# A minibinder against a GatB/YqeY domain-containing protein

Target, from an unclassified Chloroflexota bacterium: MRSHPRAASARRPSGASARREPIQVATLKERLEADLRTAMKAQDATRRDTLRLILAGVHNVEVEKQSSSLADADVVGVLQKQAKMRREAMETMSSRPEIVAREKSELVVIESYLPTQLSRDAIADRARAAIAAVGAKSPADQGKVMQRLMPEMRGQADGKVVASVVGELLAKGGA

Starting binder, 77 residues: SEEEEALREQARQVAARLRRALRRRRSSGSGSGESGEEVRRELRFLLQQALRVMDAAPRDGIPFTEADLEELVREAE

Predicted structure:
């Protein structure tokens, strides 16, 4: 007696054709979820716990935006914030190498999902272009420069480093 | 869920460490110079850990009030 031939057929409504998507453009969130499952199976506590915090942060942003999925750029924002938290902890506890090493191991995990970070020279090049674009001439204009520059720097540079570079360039602008 | 349970456990651990560190600061009074500075550094680190959990978890699952965190920020400075 065939008790379930239609159950297989019922699983093939028009929704089944959505599974014919191109072979592979996993979203950043999908990569993080897959890597969490891998870390759990491997019993890699550092990677597992780091990925749990990242994905919980992604979920909070999804709730805030009332969205069931985020663009990769929003996920990068979450990663950037969490990387900053590890860098700050490493600075705070710089005299405690055991703690710095633990924070560094988490930071390495987070940074593996971020775009390549810009060097200070590359930041300076972009800062000079932004200064020119807004007509900035003095340190008083730094806020205007930062408002123009920071959206394009997201995920590629630390805001403190960018601000430092901009401040240096505006201080030297008279030369 | 498993993720929520893990976050709650992490929050409990951070809260316990924060409470111990805060008790130590209170019992040492104003503290001597270098010893007091070490306690403040540890409080800043634990505050950073607490903010990490708060950023990642729903507010209902966080074992700290805003008043608790404001006190910790003040004491860490």
């Amino acid at each position: 007696m065939r008790s379930h031939p239609r159950a297989a057929s019922a699983r093939r409504p028009s929704g089944a054709s959505a599974r014919r998507e191109p072979i592979q453009v996993a979203t950043l969130k999908e990569r993080l979820e897959a890597d969490l499952r891998t870390a759990m199976k491997a019993q890699d506590a550092t990677r597992r716990d780091t990925l749990r915090l990242i994905l919980a942060g992604v979920h909070n942003v999804e709730v805030e935006k009332q969205s069931s999925s985020l663009a990769d750029a929003d996920v990068v924002g979450v990663l950037q914030k969490q990387a900053k938290m590890r860098r700050e902890a490493m600075e705070t506890m710089s005299s405690r190498p055991e703690i710095v090493a633990r924070e560094k191991s988490e930071l390495v995990v987070i940074e593996s999902y971020l775009p390549t970070q810009l060097s200070r020279d590359a930041i300076a090049d972009r800062a000079r272009a932004a200064i020119a674009a807004v007509g900035a001439k003095s340190p008083a204009d730094q806020g205007k420069v930062m408002q123009r520059l920071m959206p394009e720097m997201r995920g590629q540079a630390d805001g403190k480093v960018v601000a430092s570079v901009v401040g240096e360039l505006l201080a030297k602008g008279g030369a | 869920s498993e993720e929520e349970e893990a976050l709650r456990e992490q929050a409990r651990q951070v809260a316990a460490r924060l409470r111990r560190a805060l008790r130590r600061r209170r019992s040492s009074g104003s503290g001597s110079g270098e010893s007091g500075e070490e306690v403040r550094r540890e409080l800043r680190f634990l505050l950073q850990q607490a903010l990490r959990v708060m950023d990642a978890a729903p507010r209902d699952g966080i074992p700290f009030t805003e008043a608790d965190l404001e006190e910790l920020v003040r004491e860490a400075e």

The site is mostly helical. On the target, Ala89, Met93 and Ile99 form a hydrophobic patch, with Thr92 at its edge and the acidic Glu103 and Glu106 nearby. Target Asn60, Lys81 and Met85 continue the surface. The binder lays its second helix across these residues, while its first lies near target Arg52 and Leu53.

All structures and effects on binding here are computational predictions, not measurements. Each mutant carries substitutions in the binder and is compared with the reference, the best design so far.

## The second helix and the central surface

For this binder, isoleucine in place of Arg52 is predicted to hinder binding severely. The arginine forms salt bridges with target Glu103 and Glu106 and rests against Leu53, Met85 and the like-charged Arg86. Short, uncharged isoleucine cannot make those bridges, which probably explains why the mutant has no reliable placement.

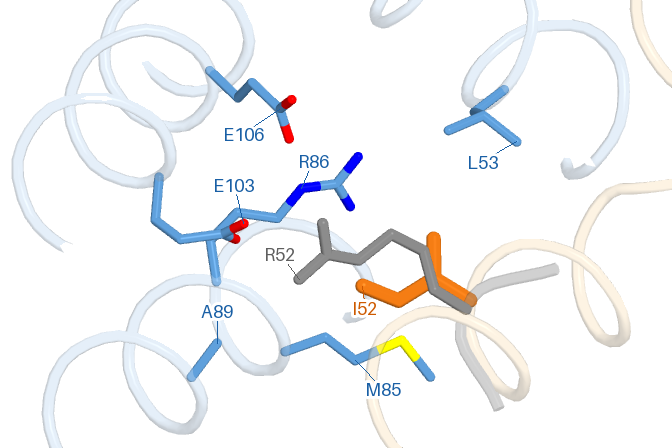
Isoleucine (orange) in place of binder Arg52 (gray), with target Met85, Arg86, Glu103 and Glu106 (blue). These views use one predicted model apiece and draw its polar contacts as dashes; the discussion ignores those that don't recur across predictions.

With histidine in place of Phe45, phenylalanine in place of Leu51 and leucine in place of Pro58, predicted affinity decreases sharply. The binding mode becomes uncertain. Phe45 covers the target's hydrophobic patch, whereas Leu51 only grazes target Met85 and Pro58 makes no lasting contact. The more polar histidine is a plausible cause, though it is not isolated.

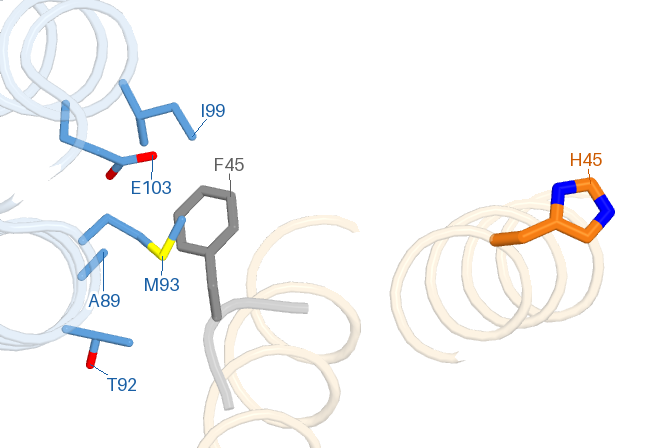
Histidine in place of binder Phe45, overlaid on the reference pose, with target Ala89, Met93 and Ile99.

The form with asparagine in place of Gln49 is expected to grip the target far less tightly. Glutamine hydrogen-bonds to target Glu103. The same amide on a shorter side chain may fall short, and no convincing complex emerges.

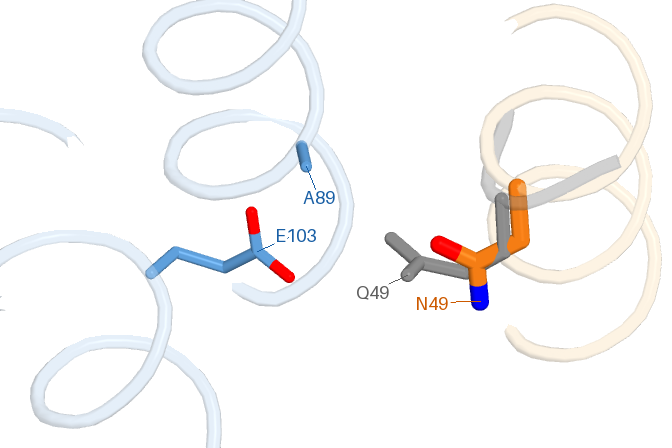
Asparagine in place of binder Gln49, with target Ala89 and Glu103.

In silico, with lysine in place of Arg41 and valine in place of Gln49, affinity declines steeply. Arg41 lies against target Thr92 and Met93, and valine cannot reproduce glutamine's bond to target Glu103. The mutant's pose is unresolved, and either substitution could contribute.

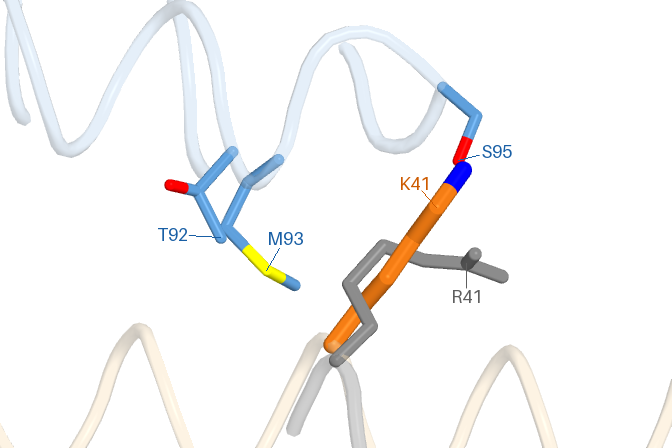
Lysine in place of binder Arg41, with target Thr92, Met93 and Ser95.

Methionine in place of Phe45 greatly hinders predicted binding. Although still hydrophobic here, the mutant finds no dependable fit, suggesting that target Ala89, Met93 and Ile99 prefer a broad, rigid ring to a flexible chain.

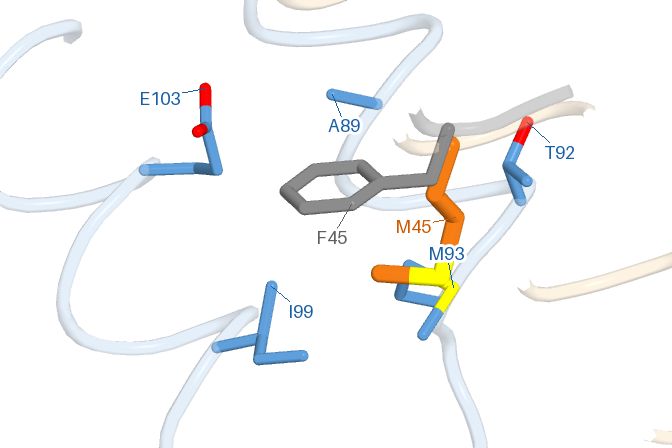
Methionine in place of binder Phe45, overlaid on the reference pose, with target Ala89, Met93 and Ile99.

With tyrosine in place of Phe45 and leucine in place of Ala57, computed affinity increases, and this mutant becomes the reference. Tyrosine preserves the ring's packing and adds a hydrogen bond to target Glu103. In the loop, leucine merely brushes target Asn60, as alanine does.

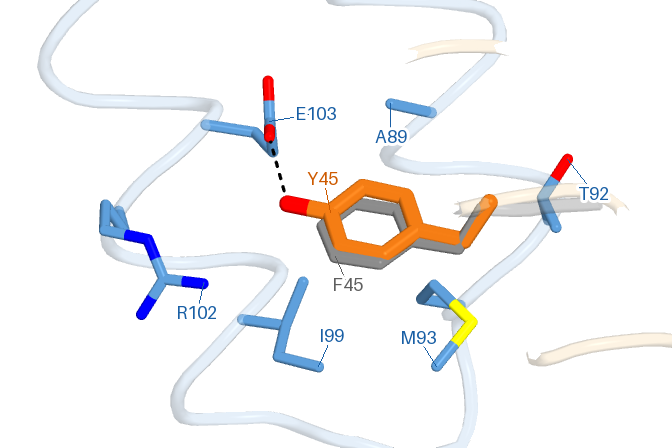
Tyrosine in place of binder Phe45, with target Ala89, Met93, Ile99 and Glu103.

The form with phenylalanine back in place of Tyr45 is predicted to grip less tightly. Binder Leu57 and the ring's packing remain, but the bond to target Glu103 disappears. This reversal isolates the hydroxyl's contribution, and Tyr45 stays.

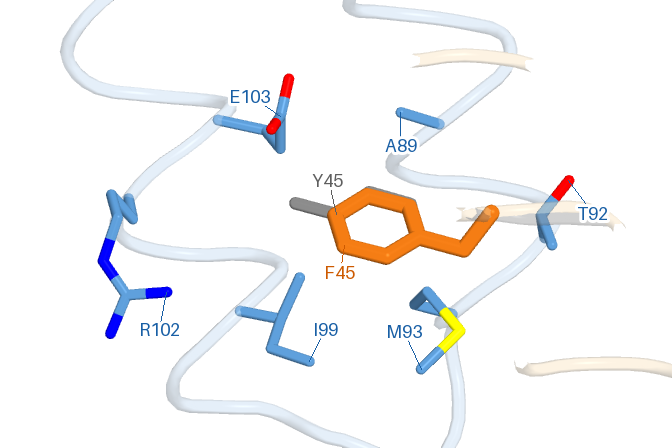
Phenylalanine in place of binder Tyr45, with target Ala89, Met93, Ile99 and Glu103.

## Charged positions and the rim

With asparagine in place of Gln10, lysine in place of Arg44 and histidine in place of Leu57, modelled affinity declines. Positions 10 and 57 remain marginal contacts, while Lys44 settles against target Thr92. Binder Leu7 shifts from target Leu53 to target Ala56, and binder Gln49 regains a bond to target Glu103. These contacts do not readily explain the decline.

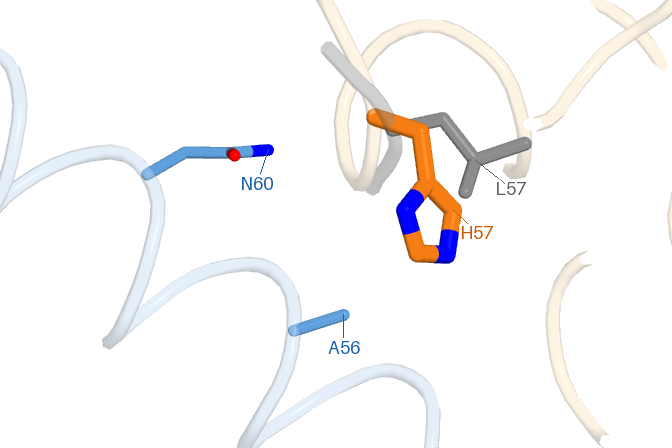
Histidine in place of binder Leu57, with target Ala56 and Asn60.

Tryptophan in place of Arg52, together with leucine in place of Ala56, is predicted to hinder binding badly. No trustworthy pose remains. The bulky, neutral indole cannot form arginine's salt bridges. Binder Ala56 has a backbone hydrogen bond with target Asn60, which a larger side chain might also disturb.

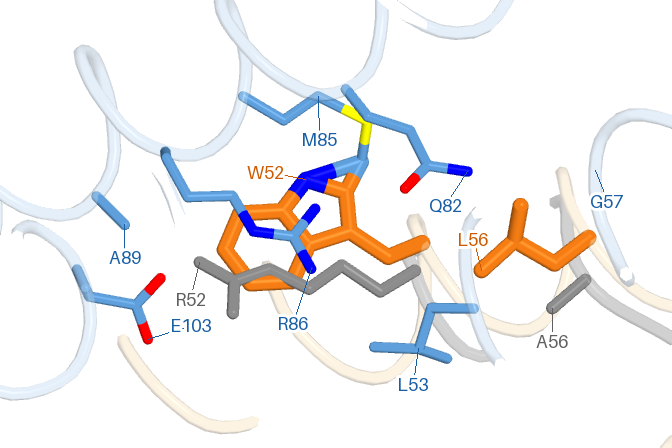
Tryptophan and leucine in place of binder Arg52 and Ala56, with target Leu53, Gly57, Met85 and Glu103.

With lysine in place of Arg41, leucine in place of Glu42 and tryptophan in place of Arg52, computed affinity falls far below the reference. Arg41 makes only glancing contacts in this reference, but Glu42 pairs with target Arg96, and Arg52 with both target glutamates. Removing these charge pairs together may explain the uncertain placement.

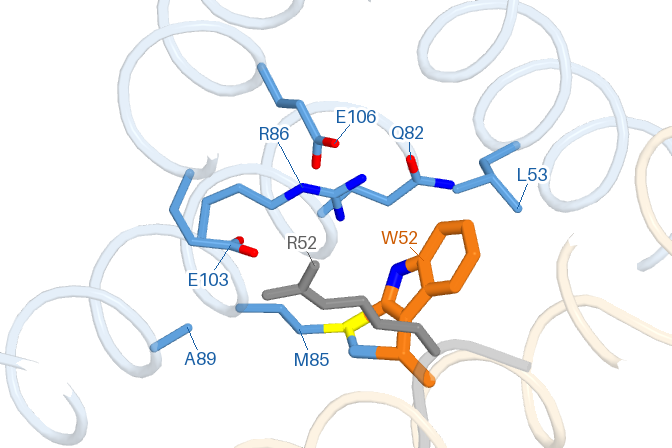
Tryptophan in place of binder Arg52, with target Met85, Arg86, Glu103 and Glu106.

The form with asparagine in place of Asp55 is expected to hold the target less tightly. The backbone bond with target Asn60 survives, but the salt bridge to target Lys81 goes, along with packing against Lys81 and Met85. At target Arg52, packing by binder Ala6 replaces that by Glu3. Since asparagine nearly matches aspartate in size, charge is the likely difference.

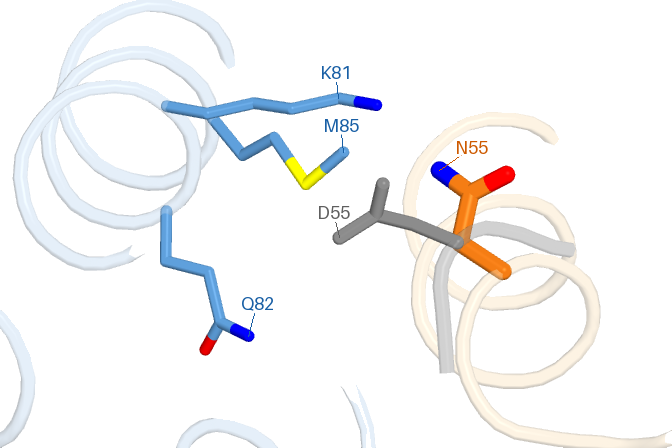
Asparagine in place of binder Asp55, with target Lys81, Gln82 and Met85.

In silico, glutamate in place of Arg44 brings a steep decline in affinity. Arginine hardly meets target Thr92, so direct contacts do not explain why the complex becomes ill defined. Reversing the charge might upset wider electrostatics.

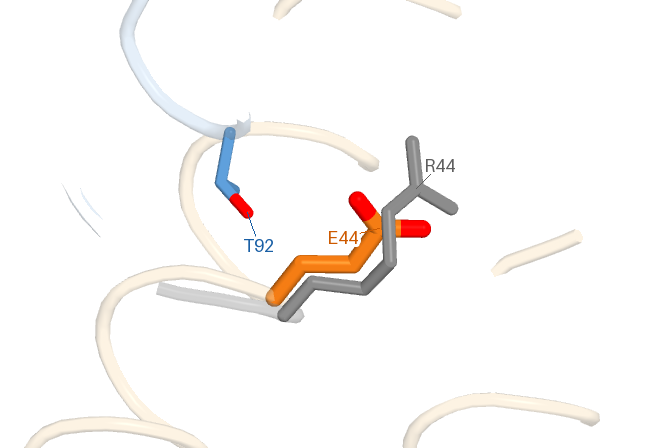
Glutamate in place of binder Arg44, with target Thr92.

## The first helix and its neighbors

Valine in place of Ala6, with serine in place of Asp55, strongly hinders predicted binding. Valine loses alanine's faint contact with target Arg52. Serine only skims target Asn60, Lys81 and Met85, making neither the salt bridge nor the backbone bond. New packing of binder Arg52 against target Leu53 apparently cannot compensate for the two substitutions.

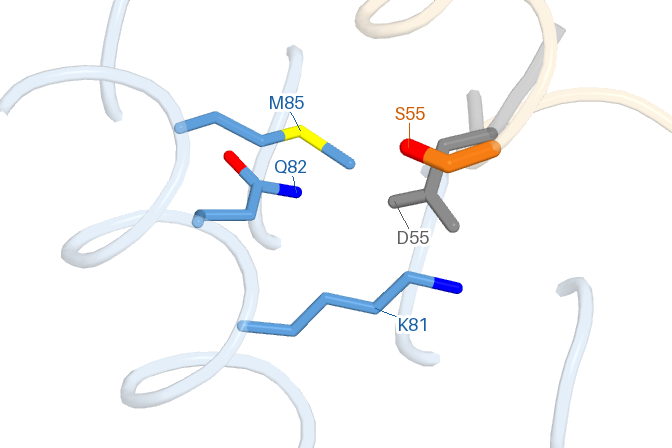
Serine in place of binder Asp55, with target Lys81, Gln82 and Met85.

With tyrosine in place of Glu3, proline in place of Leu7 and arginine in place of Gln49, predicted affinity decreases greatly. In the reference, Glu3 pairs with target Arg52, Leu7 rests on target Leu53, and Gln49 just reaches target Glu103. The mutant cannot be placed reliably. The lost charge pair and proline's tendency to break helices are both possible causes.

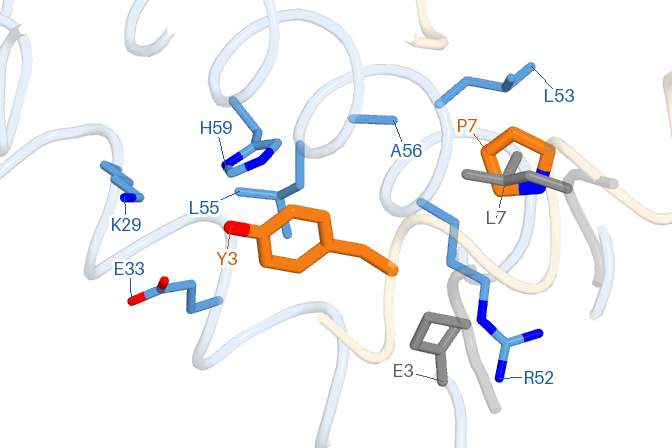
Tyrosine and proline in place of binder Glu3 and Leu7, with target Arg52, Leu53 and Ala56.

The form with histidine in place of Glu3, phenylalanine in place of Leu7 and aspartate in place of Gln10 is modelled to grip far less tightly. Histidine lies against target Met40 and Arg52 but lacks the salt bridge. Phenylalanine keeps the contact with target Leu53, while position 10 trades a light touch on that leucine for one on target Arg52. The missing bridge may matter, though the three effects cannot be separated.

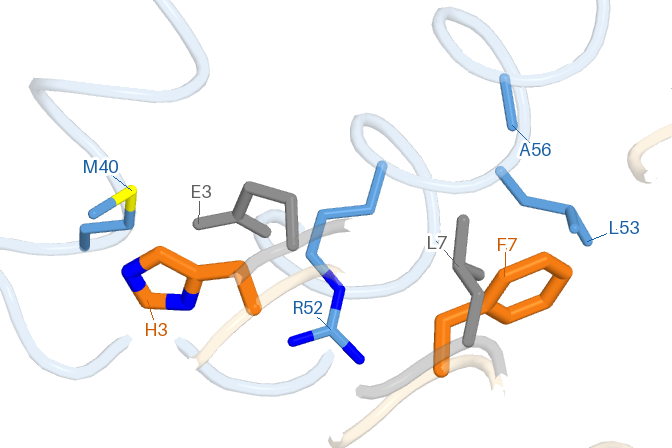
Histidine and phenylalanine in place of binder Glu3 and Leu7, with target Met40, Arg52 and Leu53.

With arginine in place of Leu7, glutamine in place of Arg52 and histidine in place of Asp55, computed affinity declines drastically. No clear binding mode survives, plausibly because the mutant removes the charged partners of target Lys81, Glu103 and Glu106 while offering a charge to the target's hydrophobic Leu53.

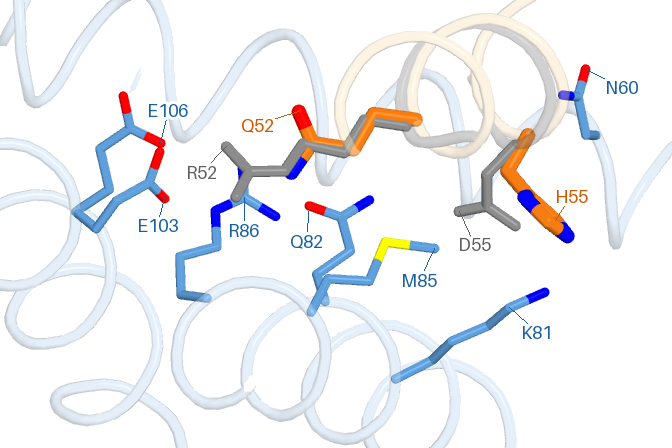
Glutamine and histidine in place of binder Arg52 and Asp55, overlaid on the reference pose, with target Lys81, Glu103 and Glu106.

## The target surface from Met85 to Arg96

For this binder, methionine in place of Arg41 is predicted to help binding, and it joins Tyr45 and Leu57 in the reference. Where arginine only grazes target Thr92, Met93 and Ser95, methionine nestles against Thr92, Met93 and Arg96. An uncharged chain may better suit a partly nonpolar surface beside a positive residue. Binder Ala6 and Leu7 also gain packing against target Arg52.

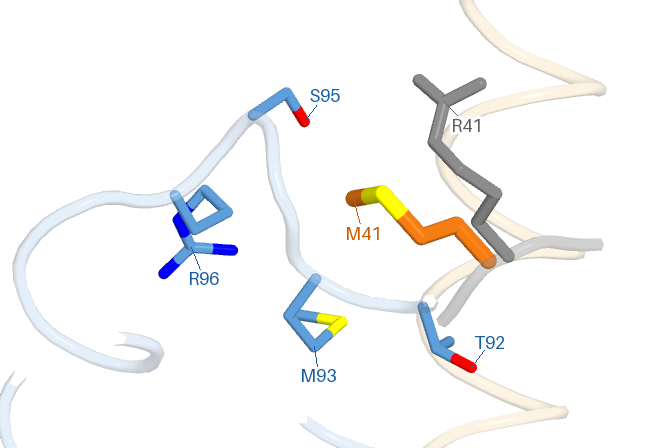
Methionine in place of binder Arg41, with target Thr92, Met93, Ser95 and Arg96.

With lysine in place of Met41, asparagine in place of Gln48 and glutamine in place of Leu51, predicted affinity increases, and all three are kept. Position 48 gives up packing against target Ala89 and Thr92, and its hydrogen bond to Thr92, for a bond to the backbone of target Met85. Gln51 leans on that same methionine, which leucine scarcely reaches.

There are losses too. Lys41 only brushes target Thr92 and Met93, binder Asp55 stops packing against target Lys81 and Met85, and binder Ala56 loses its backbone bond with target Asn60. The new contacts at Met85 may outweigh these, but no single substitution can take the credit.

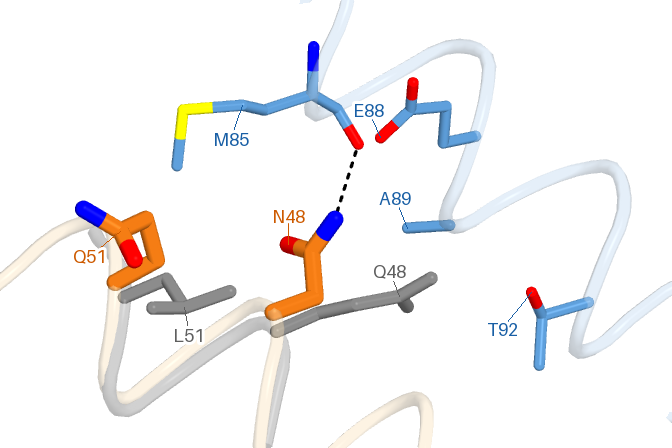
Asparagine and glutamine in place of binder Gln48 and Leu51, with target Met85, Glu88, Ala89 and Thr92.

## The whole interface

This last mutant is the best design, predicted to bind far better than the start. It carries Lys41, Tyr45, Asn48, Gln51 and Leu57.

Final binder: SEEEEALREQARQVAARLRRALRRRRSSGSGSGESGEEVRKELRYLLNQAQRVMDALPRDGIPFTEADLEELVREAE

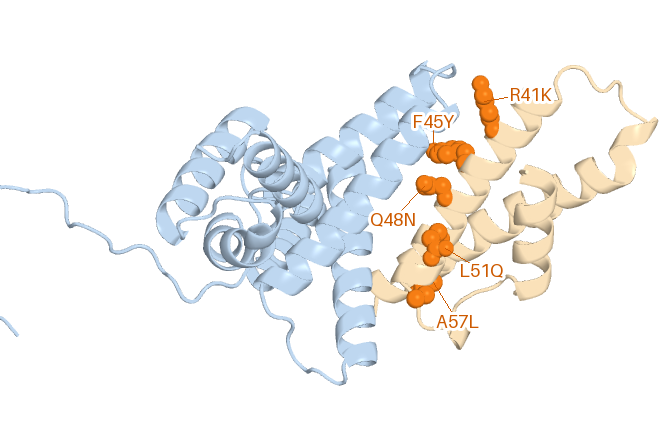
The final complex, with the target pale blue, the binder pale orange and side chains that differ from the start as orange spheres.

The predictions favor tyrosine at binder position 45, its ring covering target Ala89, Met93 and Ile99 and its hydroxyl bonding to Glu103 and, in the final design, Arg102. They also favor matched charges: binder Arg52 against target Glu103 and Glu106, and binder Asp55 against target Lys81.

Other preferences rest on combined substitutions and are less certain. These are binder Glu42 facing target Arg96, the amides of binder Asn48 and Gln51 at target Met85, and nonpolar binder Ala6 and Leu7 at target Arg52 and Leu53. Target Asn60 is held through backbone bonds from binder positions 55 and 57. At position 41, methionine improves on arginine, yet the best combination contains lysine.

The predictions argue against removing the ring at binder position 45, neutralizing Arg52 or Asp55, shortening Gln49 or reversing the charge of Arg44, even though that last residue scarcely meets the target.